# Mutating an antibody against ribosomal protein eS17

The target is small ribosomal subunit protein eS17 from Thermofilaceae: MGNVRTKLVKRTAKMLIEKFGDSFTTDFEYNKQKVAELIDVPSKKLRNLIAGYATRQVKRKKIIEAQISLRQEIPTTDEEEYIRQIEGV

Starting Fv, with heavy (HC) and light (LC) chains each numbered sequentially: VH: QVQLVQSGAEVKKPGSSVKVSCKASGYNSDYYSISWVRQAPGQGLEWIGGIIIYFDATNYNAKFQGRVTITVDKSTTTAYMELSSLRSEDTAVYFCARLPKKDSRKSDGVWGQGTTVTVSS VL: DIQMTQSPSSLSASVGDRVTITCKASQSISSYLAWYQQKPGKAPKFLIYAASSRASGVPDRFSGSGSGTDFTLTISSLQPEDFATYFCQQYYYYPYTFGQGTKLEIK

Folding the sequences together gives this model.
């Protein structure tokens, strides 16, 4: 279902995130400018598409990281309570 | 910091072709565009065309369309400009350069050292 | 094509002088104008982009102003290393075009 332009957008955004991931945020307007700074793009439309895909990938990454942190917090809390119980006098 | 290093001087006869190379080096150089600009003796600067390395996307000054071909070897990050059907008025120093672009709020320009092409009959 | 016309074609000045070079575009180019410095036998050096933004490493004495069709490069206190030829360049519309140059000579 994708066309050549859609595949190019995905490939370019993925490459930029892999090499310059620290540079991207969840803010589309910021990422638009960042793409233009990191790579010359033949049109504004293509730049905006790349930035849009990169923004969506950063947002997805932050959601996944939040889910992982919640799982680890629960086991840590249970472990701390267990240790306190056995250290009771 | 991008650096642009060009091939050496050329002496050519009318009707022949010349191919000038421009090697881009430095961090992130393969994501930049390269323009070609020439300067005839005692004259101003004239934009010939350019190429965006990553996308292999070219743009030419219509004045040179049909005589100029700009290409890139992505593996070496080297741009090439080939000018055919040479005339004496093509005698000039040919520069490769990174020029400013409208869609960027920041611009770091750099120019190659220049390649002298002399066309004499 | 957008024609870029510089004034003056040449000027003589002394170290410490304030000098002004103008550049006129044949149609509006908004603020998409760059300035370059070129010394004999050398490639141009990037000075100003977006009409007024200094490139990295360019001394504060170089300043650019203007928008639309009329642009100015000012050197506030001329130094010995500033004697060169200066070019403006529009990057609003293809083909990119340059002014004819202004030669700045020591008095």
């Amino acid at each position: 279902m994708g066309n050549v332009r859609t595949k190019l957008v995905k490939r370019t955004a993925k490459m930029l995130i892999e090499k310059f991931g620290d540079s991207f945020t969840t803010d589309f307007e910021y990422n638009k400018q960042k793409v233009a700074e990191l790579i010359d793009v033949p049109s504004k439309k293509l730049r905006n598409l790349i930035a849009g895909y990169a923004t969506r990938q950063v947002k997805r990454k932050k959601i996944i990281e939040a889910q992982i942190s919640l799982r680890q917090e629960i086991p840590t809390t249970d472990e701390e309570e267990y240790i306190r119980q056995i250290e009771g006098v | 910091q991008v650096q642009l290093v060009q091939s050496g001087a050329e002496v050519k006869k009318p009707g022949s072709s010349v191919k000038v190379s421009c090697k881009a080096s430095g961090y992130n150089s393969d994501y930049y565009s390269i323009s070609w600009v020439r300067q005839a003796p005692g004259q101003g600067l004239e934009w010939i065309g350019g190429i965006i390395i990553y996308f292999d996307a070219t743009n030419y000054n219509a004045k040179f369309q049909g005589r100029v071909t700009i290409t890139v070897d992505k593996s070496t990050t080297t741009a090439y400009m080939e000018l055919s059907s040479l005339r004496s008025e093509d005698t000039a120093v040919y520069f490769c350069a990174r020029l400013p672009k409208k869609d960027s709020r920041k611009s770091d320009g750099v120019w190659g050292q220049g390649t002298t092409v002399t066309v004499s009959s | 094509d957008i024609q870029m016309t510089q004034s003056p074609s040449s000027l003589s000045a002394s170290v410490g002088d304030r000098v002004t070079i103008t550049c006129k575009a044949s149609q509006s180019i908004s603020s998409y104008l760059a300035w370059y410095q070129q010394k004999p036998g050398k490639a141009p050096k990037f000075l100003i982009y977006a009409a007024s933004s200094r490139a990295s490493g360019v001394p504060d004495r170089f300043s650019g102003s203007g928008s639309g069709t009329d642009f100015t490069l000012t050197i506030s206190s001329l130094q010995p290393e500033d004697f060169a030829t200066y070019f403006c360049q529009q990057y609003y519309y293809y083909p990119y075009t340059f002014g004819q140059g202004t030669k700045l000579e020591i008095k």

All structures and binding outcomes here are computed predictions, not measurements.

## Round 1: HC Y32H/F55L

Q: HC Tyr32 grazes target Asp40, while HC Phe55 rests against target Leu8, Ile39, Val41, Pro42 and Leu46. What does Y32H/F55L do?

A: Predicted binding is far weaker, and the starting design remains the incumbent. No reliable bound structure emerges. Leucine may fill the hydrophobic patch poorly, but either mutation could be responsible.

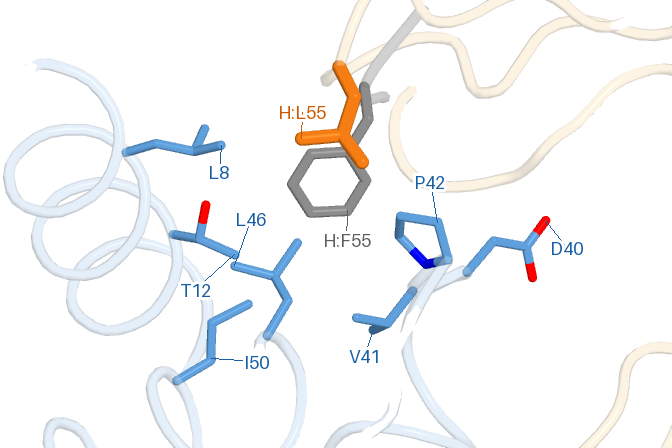
HC F55L by target Leu8, Val41, Pro42 and Leu46, with the old side chain gray, the new one orange and the target blue. In every panel, a dashed line is a polar contact in that particular model; the text follows the consensus of the predictions, so the two can differ.

## Round 2: HC Y31F

Q: HC Tyr31 contacts target Met15, Lys19, Phe20 and Ile39, hydrogen-bonding to Lys19 and, backbone to backbone, to Asp40. How does Y31F fare?

A: Predicted affinity is about the same, so the incumbent stays. Phenylalanine keeps the packing and backbone bond, suggesting that the lost bond to Lys19 matters little.

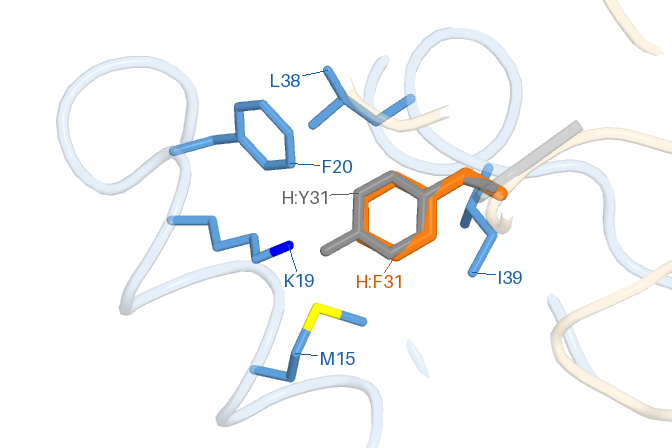
HC Y31F beside target Met15, Lys19, Phe20 and Ile39.

## Round 3: HC Y32R/F55N

Q: What follows when Y32R/F55N replaces HC Tyr32, near target Asp40, and HC Phe55, on the hydrophobic patch?

A: Predicted affinity falls sharply, and the pair is dropped. The binder cannot be placed with confidence. Small, polar asparagine probably suits the patch badly, though the arginine may also contribute.

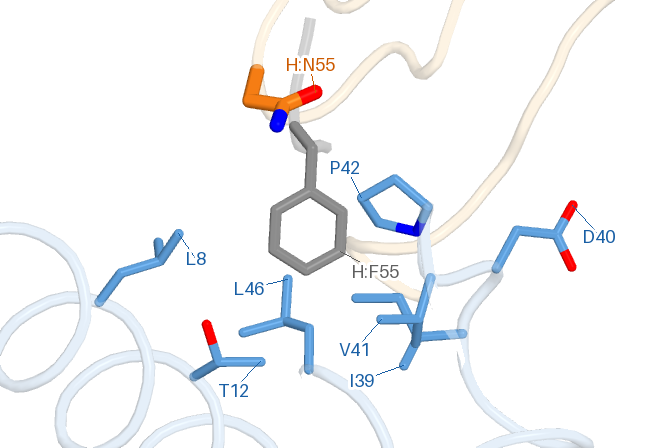
HC F55N laid onto the incumbent's pose, near target Leu8, Ile39 and Leu46.

## Round 4: HC S29F

Q: HC Ser29, in CDR-H1, makes no lasting contact with the target. What comes of S29F?

A: The modelled interface improves, making this the incumbent. Phe29 has no steady contact either, so the effect is probably indirect, perhaps through loop shape. HC Lys101 gains a salt bridge to target Asp40 and a hydrogen bond to the target Ala36 backbone, and HC Asp103 pairs with target Arg47. Among the losses, HC Asn28 leaves target Phe20 and HC Tyr54 gives up its hydrogen bond to target Thr12.

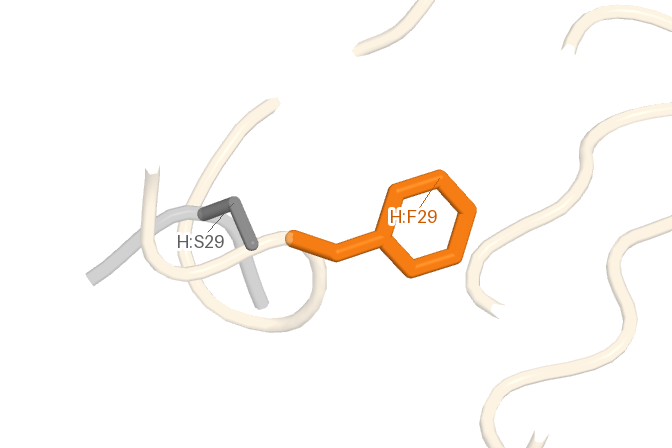
HC S29F, with no target residue close enough to draw.

## Round 5: HC Y31F/R105L

Q: HC Tyr31 lies against target Met15, Phe20 and Ile39 and hydrogen-bonds to Lys19. HC Arg105 touches and hydrogen-bonds to target Gln33. What does Y31F/R105L bring?

A: Predicted binding is stronger, and both mutations are carried forward. Phe31 retains the ring's packing. Leu105 meets target Gln33, Ala36 and Glu37 and bonds backbone to backbone with Ala36. HC Ser104 gains a hydrogen bond to target Asp40, while HC Lys101 trades its Ala36 bond and Asp40 salt bridge for a bond to the target Val41 backbone. A resettled CDR-H3 may explain the gain, since Y31F was neutral in the starting design, but R105L is not tested alone.

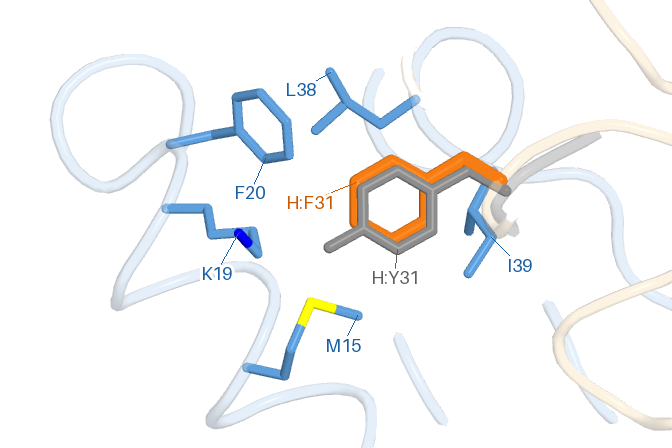
HC Y31F with target Met15, Lys19, Phe20 and Ile39.

## Round 6: HC F55I/D103S

Q: HC Phe55 covers the hydrophobic patch, and HC Asp103 only brushes target Ala36, Lys44 and Arg47. How does F55I/D103S compare?

A: The modelled interaction gets much weaker, and the incumbent stands. No dependable pose is found. Branched isoleucine may be a poor substitute for a flat ring, although D103S cannot be ruled out.

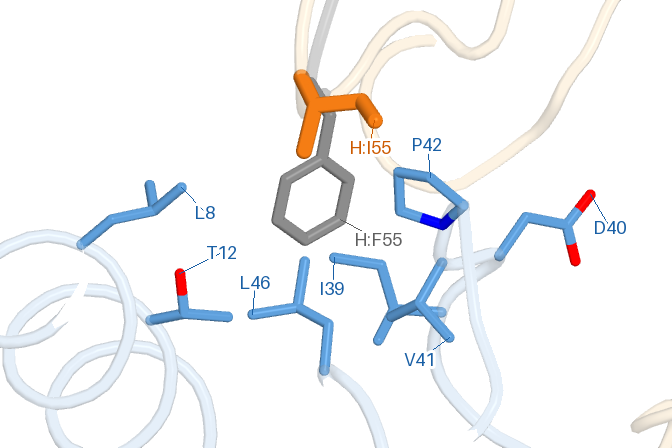
HC F55I superposed on the incumbent's pose, near target Leu8, Ile39 and Pro42.

## Round 7: HC S33K/K101W

Q: HC Ser33 hydrogen-bonds to target Asp40 through both backbone and side chain. HC Lys101 touches Asp40 and bonds to the target Val41 backbone. What about S33K/K101W?

A: Predicted affinity falls, so neither is kept. Lys33 holds the backbone bond and leans on Asp40, but the side-chain bond is gone. Trp101 lies against target Val41 and Pro42 without a hydrogen bond. Either lost bond could explain the decline.

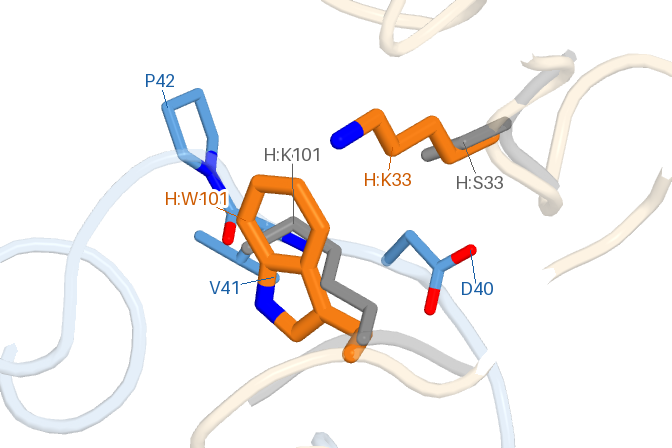
HC S33K/K101W around target Asp40, Val41 and Pro42.

## Round 8: HC S33D

Q: What if S33D alone alters HC Ser33, the hydrogen-bond partner of target Asp40?

A: The modelled interface deteriorates severely, and serine stays. There is no trustworthy pose to inspect, but a carboxylate beside Asp40 would probably repel it, besides removing a hydrogen-bond donor.

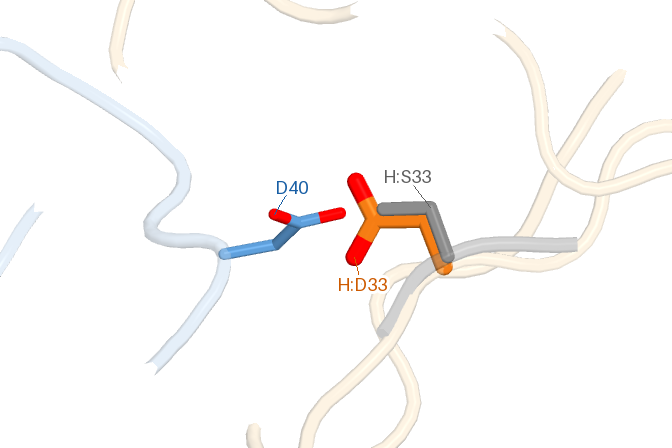
HC S33D laid onto the incumbent's pose beside target Asp40.

## Round 9: HC K101R

Q: HC Lys101 contacts target Asp40 and hydrogen-bonds to the Val41 backbone. What does K101R change?

A: Predicted binding is essentially unchanged, and lysine is retained. Arginine keeps the Val41 bond but not the Asp40 packing, which appears dispensable.

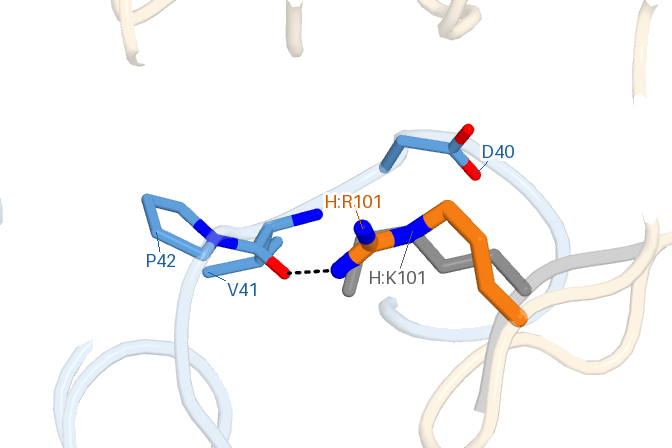
HC K101R near target Asp40, Val41 and Pro42.

## Round 10: HC Y32G/T58I

Q: HC Tyr32 scarcely reaches target Asp40, and HC Thr58, in CDR-H2, has no stable target contact. Where does Y32G/T58I lead?

A: Predicted affinity rises, and this variant becomes the incumbent. Neither new residue adds a contact. HC Asp103 now sits against target Ser43 and Lys44 and hydrogen-bonds to the Lys44 backbone, while HC Lys101 releases target Asp40 and Val41. The loops may have shifted, but the roles of the two mutations cannot be separated.

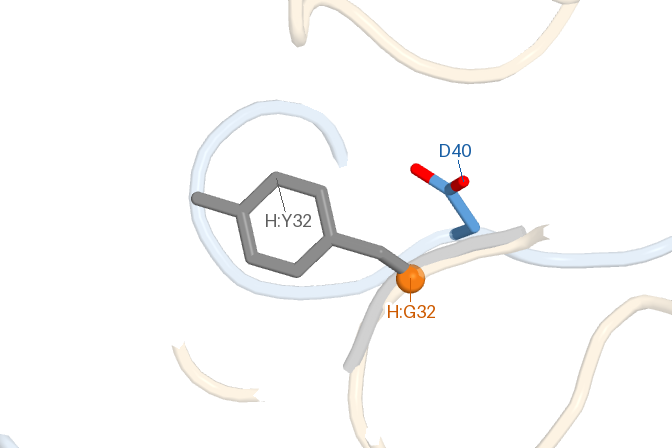
HC Y32G beside target Asp40.

## Round 11: HC D103Y/L105Y

Q: HC Asp103 engages target Ser43 and Lys44, and HC Leu105 lies along target Gln33, Ala36 and Glu37. How does D103Y/L105Y do?

A: The modelled interaction holds about level, leaving the incumbent in place. Tyr103 keeps the packing without the Lys44 hydrogen bond. Tyr105 keeps the Ala36 backbone bond but packs only against Glu37. Both sites seem to accept a ring without profiting from it.

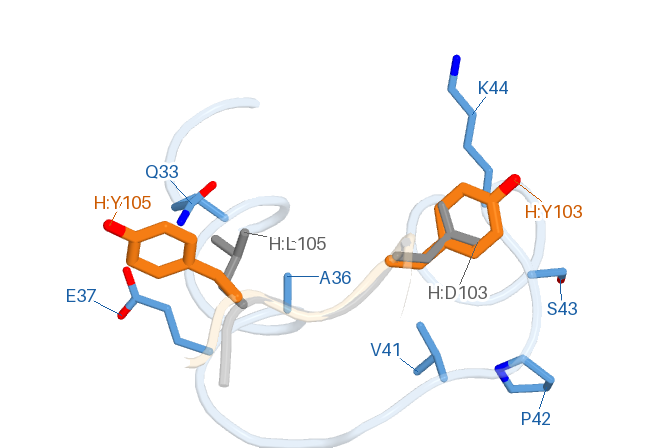
HC D103Y/L105Y with target Gln33, Ala36, Glu37, Ser43 and Lys44.

## Round 12: HC F55Y

Q: HC Phe55 now touches target Ile50 as well as Leu8, Ile39, Val41, Pro42 and Leu46. What happens when F55Y adds a hydroxyl?

A: Predicted binding is much weaker, so phenylalanine stays. Tyr55 hydrogen-bonds to target Thr12 but loses Ile39 and Ile50. The hydroxyl probably displaces the ring from its nonpolar seat, at a cost the new bond cannot repay.

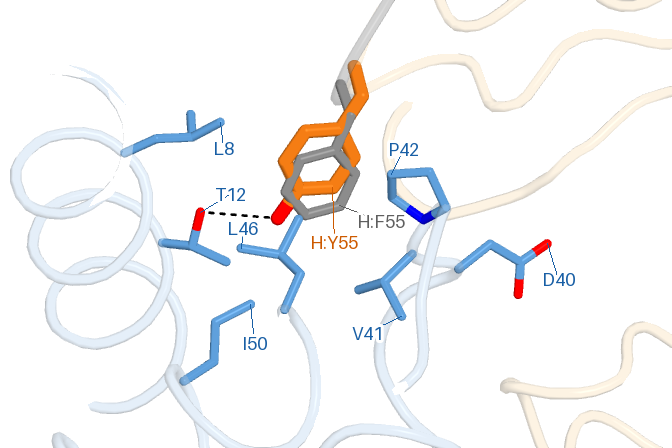
HC F55Y among target Leu8, Thr12, Leu46 and Ile50.

## Round 13: HC D103Y

Q: HC Asp103 rests on target Ser43 and Lys44 and bonds to the Lys44 backbone. What does D103Y do alone?

A: Predicted affinity hardly moves, and the incumbent remains. Tyrosine preserves the packing but not the bond, and HC Ser104 loses its bond to the target Val41 backbone. A negative charge seems unnecessary here.

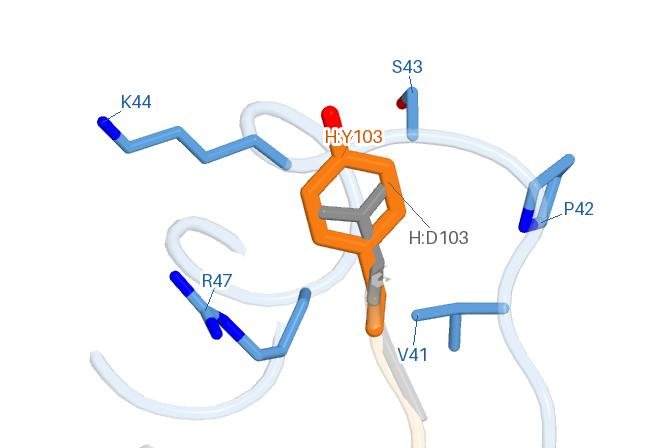
HC D103Y near target Ser43, Lys44 and Arg47.

## Round 14: HC I52V

Q: HC Ile52 lies across target Asp40, Val41 and Pro42. What is the effect of I52V?

A: The modelled interface is about as good, and isoleucine is kept. Valine reaches the same residues, and HC Lys101 regains contact with Asp40. The extra carbon apparently adds little.

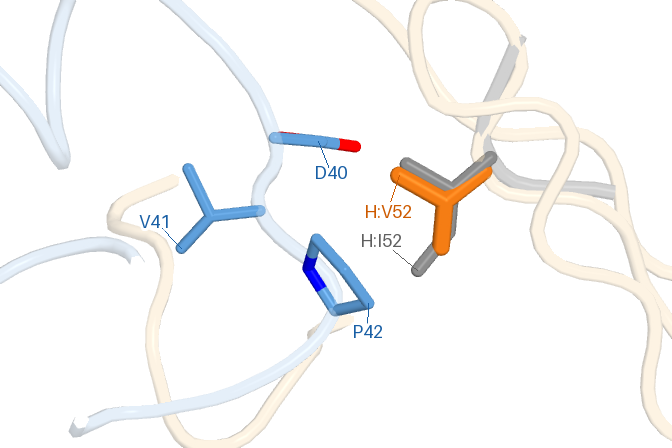
HC I52V against target Asp40, Val41 and Pro42.

## Round 15: HC F55Y/K106R

Q: HC Phe55 occupies the hydrophobic patch, while HC Lys106 skims target Ala36 through Asp40. How does F55Y/K106R turn out?

A: Predicted affinity falls steeply, and the pair is discarded. Arg106 forms a salt bridge with target Asp40 and bonds to the Glu37 and Leu38 backbones, while HC Ser104 loses contacts. Tyr55 again bonds to target Thr12 and loses Ile39 and Ile50. Given round 12, F55Y is the likely cause.

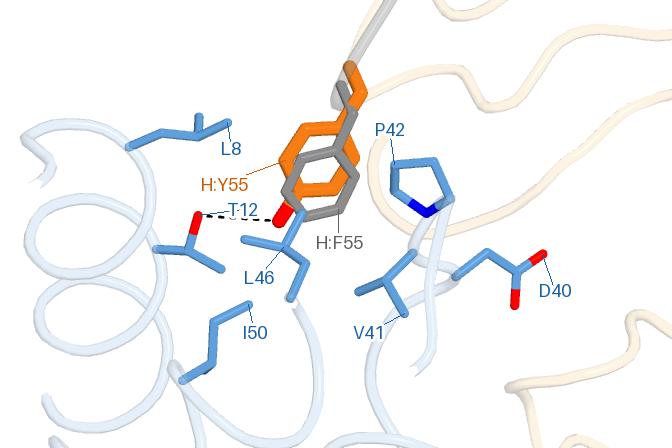
HC F55Y near target Leu8, Thr12, Pro42 and Ile50.

## Round 16: HC L105A

Q: HC Leu105 contacts target Gln33, Ala36 and Glu37, with a backbone bond to Ala36. What results from L105A?

A: Predicted binding stays much the same, and the incumbent holds. Alanine loses Gln33 but keeps the rest, while HC Ser104 loses its packing against target Asp40 and its bond to Val41. The backbone bond at 105 may matter more than side-chain size.

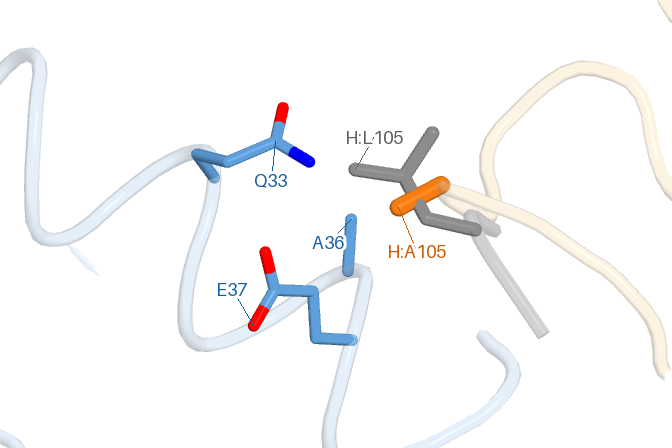
HC L105A beside target Gln33, Ala36 and Glu37.

## What this target wants

The best design overall comes from round 10 and carries HC S29F/Y31F/Y32G/T58I/R105L, with LC unchanged. Its interface is confidently modelled, and its predicted binding is far stronger than that of the start.

Final sequence: VH: QVQLVQSGAEVKKPGSSVKVSCKASGYNFDFGSISWVRQAPGQGLEWIGGIIIYFDAINYNAKFQGRVTITVDKSTTTAYMELSSLRSEDTAVYFCARLPKKDSLKSDGVWGQGTTVTVSS VL: DIQMTQSPSSLSASVGDRVTITCKASQSISSYLAWYQQKPGKAPKFLIYAASSRASGVPDRFSGSGSGTDFTLTISSLQPEDFATYFCQQYYYYPYTFGQGTKLEIK

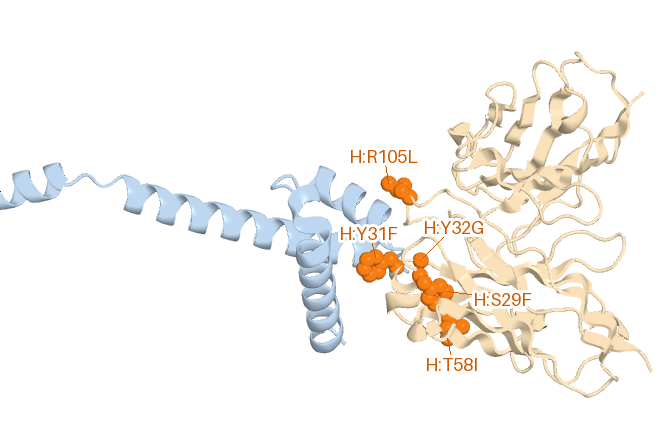
The final complex, with the target pale blue, the binder pale orange and side chains that differ from the start as orange spheres.

The predictions favor HC loops that grip the target's Ile39 to Ser43 loop and the neighboring helices. The clearest preference is for phenylalanine at HC 55, on the hydrophobic patch around target Leu8, Ile39 and Leu46. An aromatic ring at HC 31 covers target Met15, Lys19 and Phe20, with HC Tyr54 packing alongside, and isoleucine or valine at HC 52 spans the target loop. Target Asp40 is well served by small hydrogen-bond donors, HC Ser33 and Ser104.

CDR-H3 is more permissive, accepting lysine or arginine at HC 101, aspartate or tyrosine at 103, and leucine, alanine or tyrosine at 105. The predictions also favor HC Phe29 and the Gly32/Ile58 pair, despite their minimal target contact.

They argue against an acid at HC 33, the combination S33K/K101W, and replacing HC Phe55, even with a tyrosine that offers an extra hydrogen bond.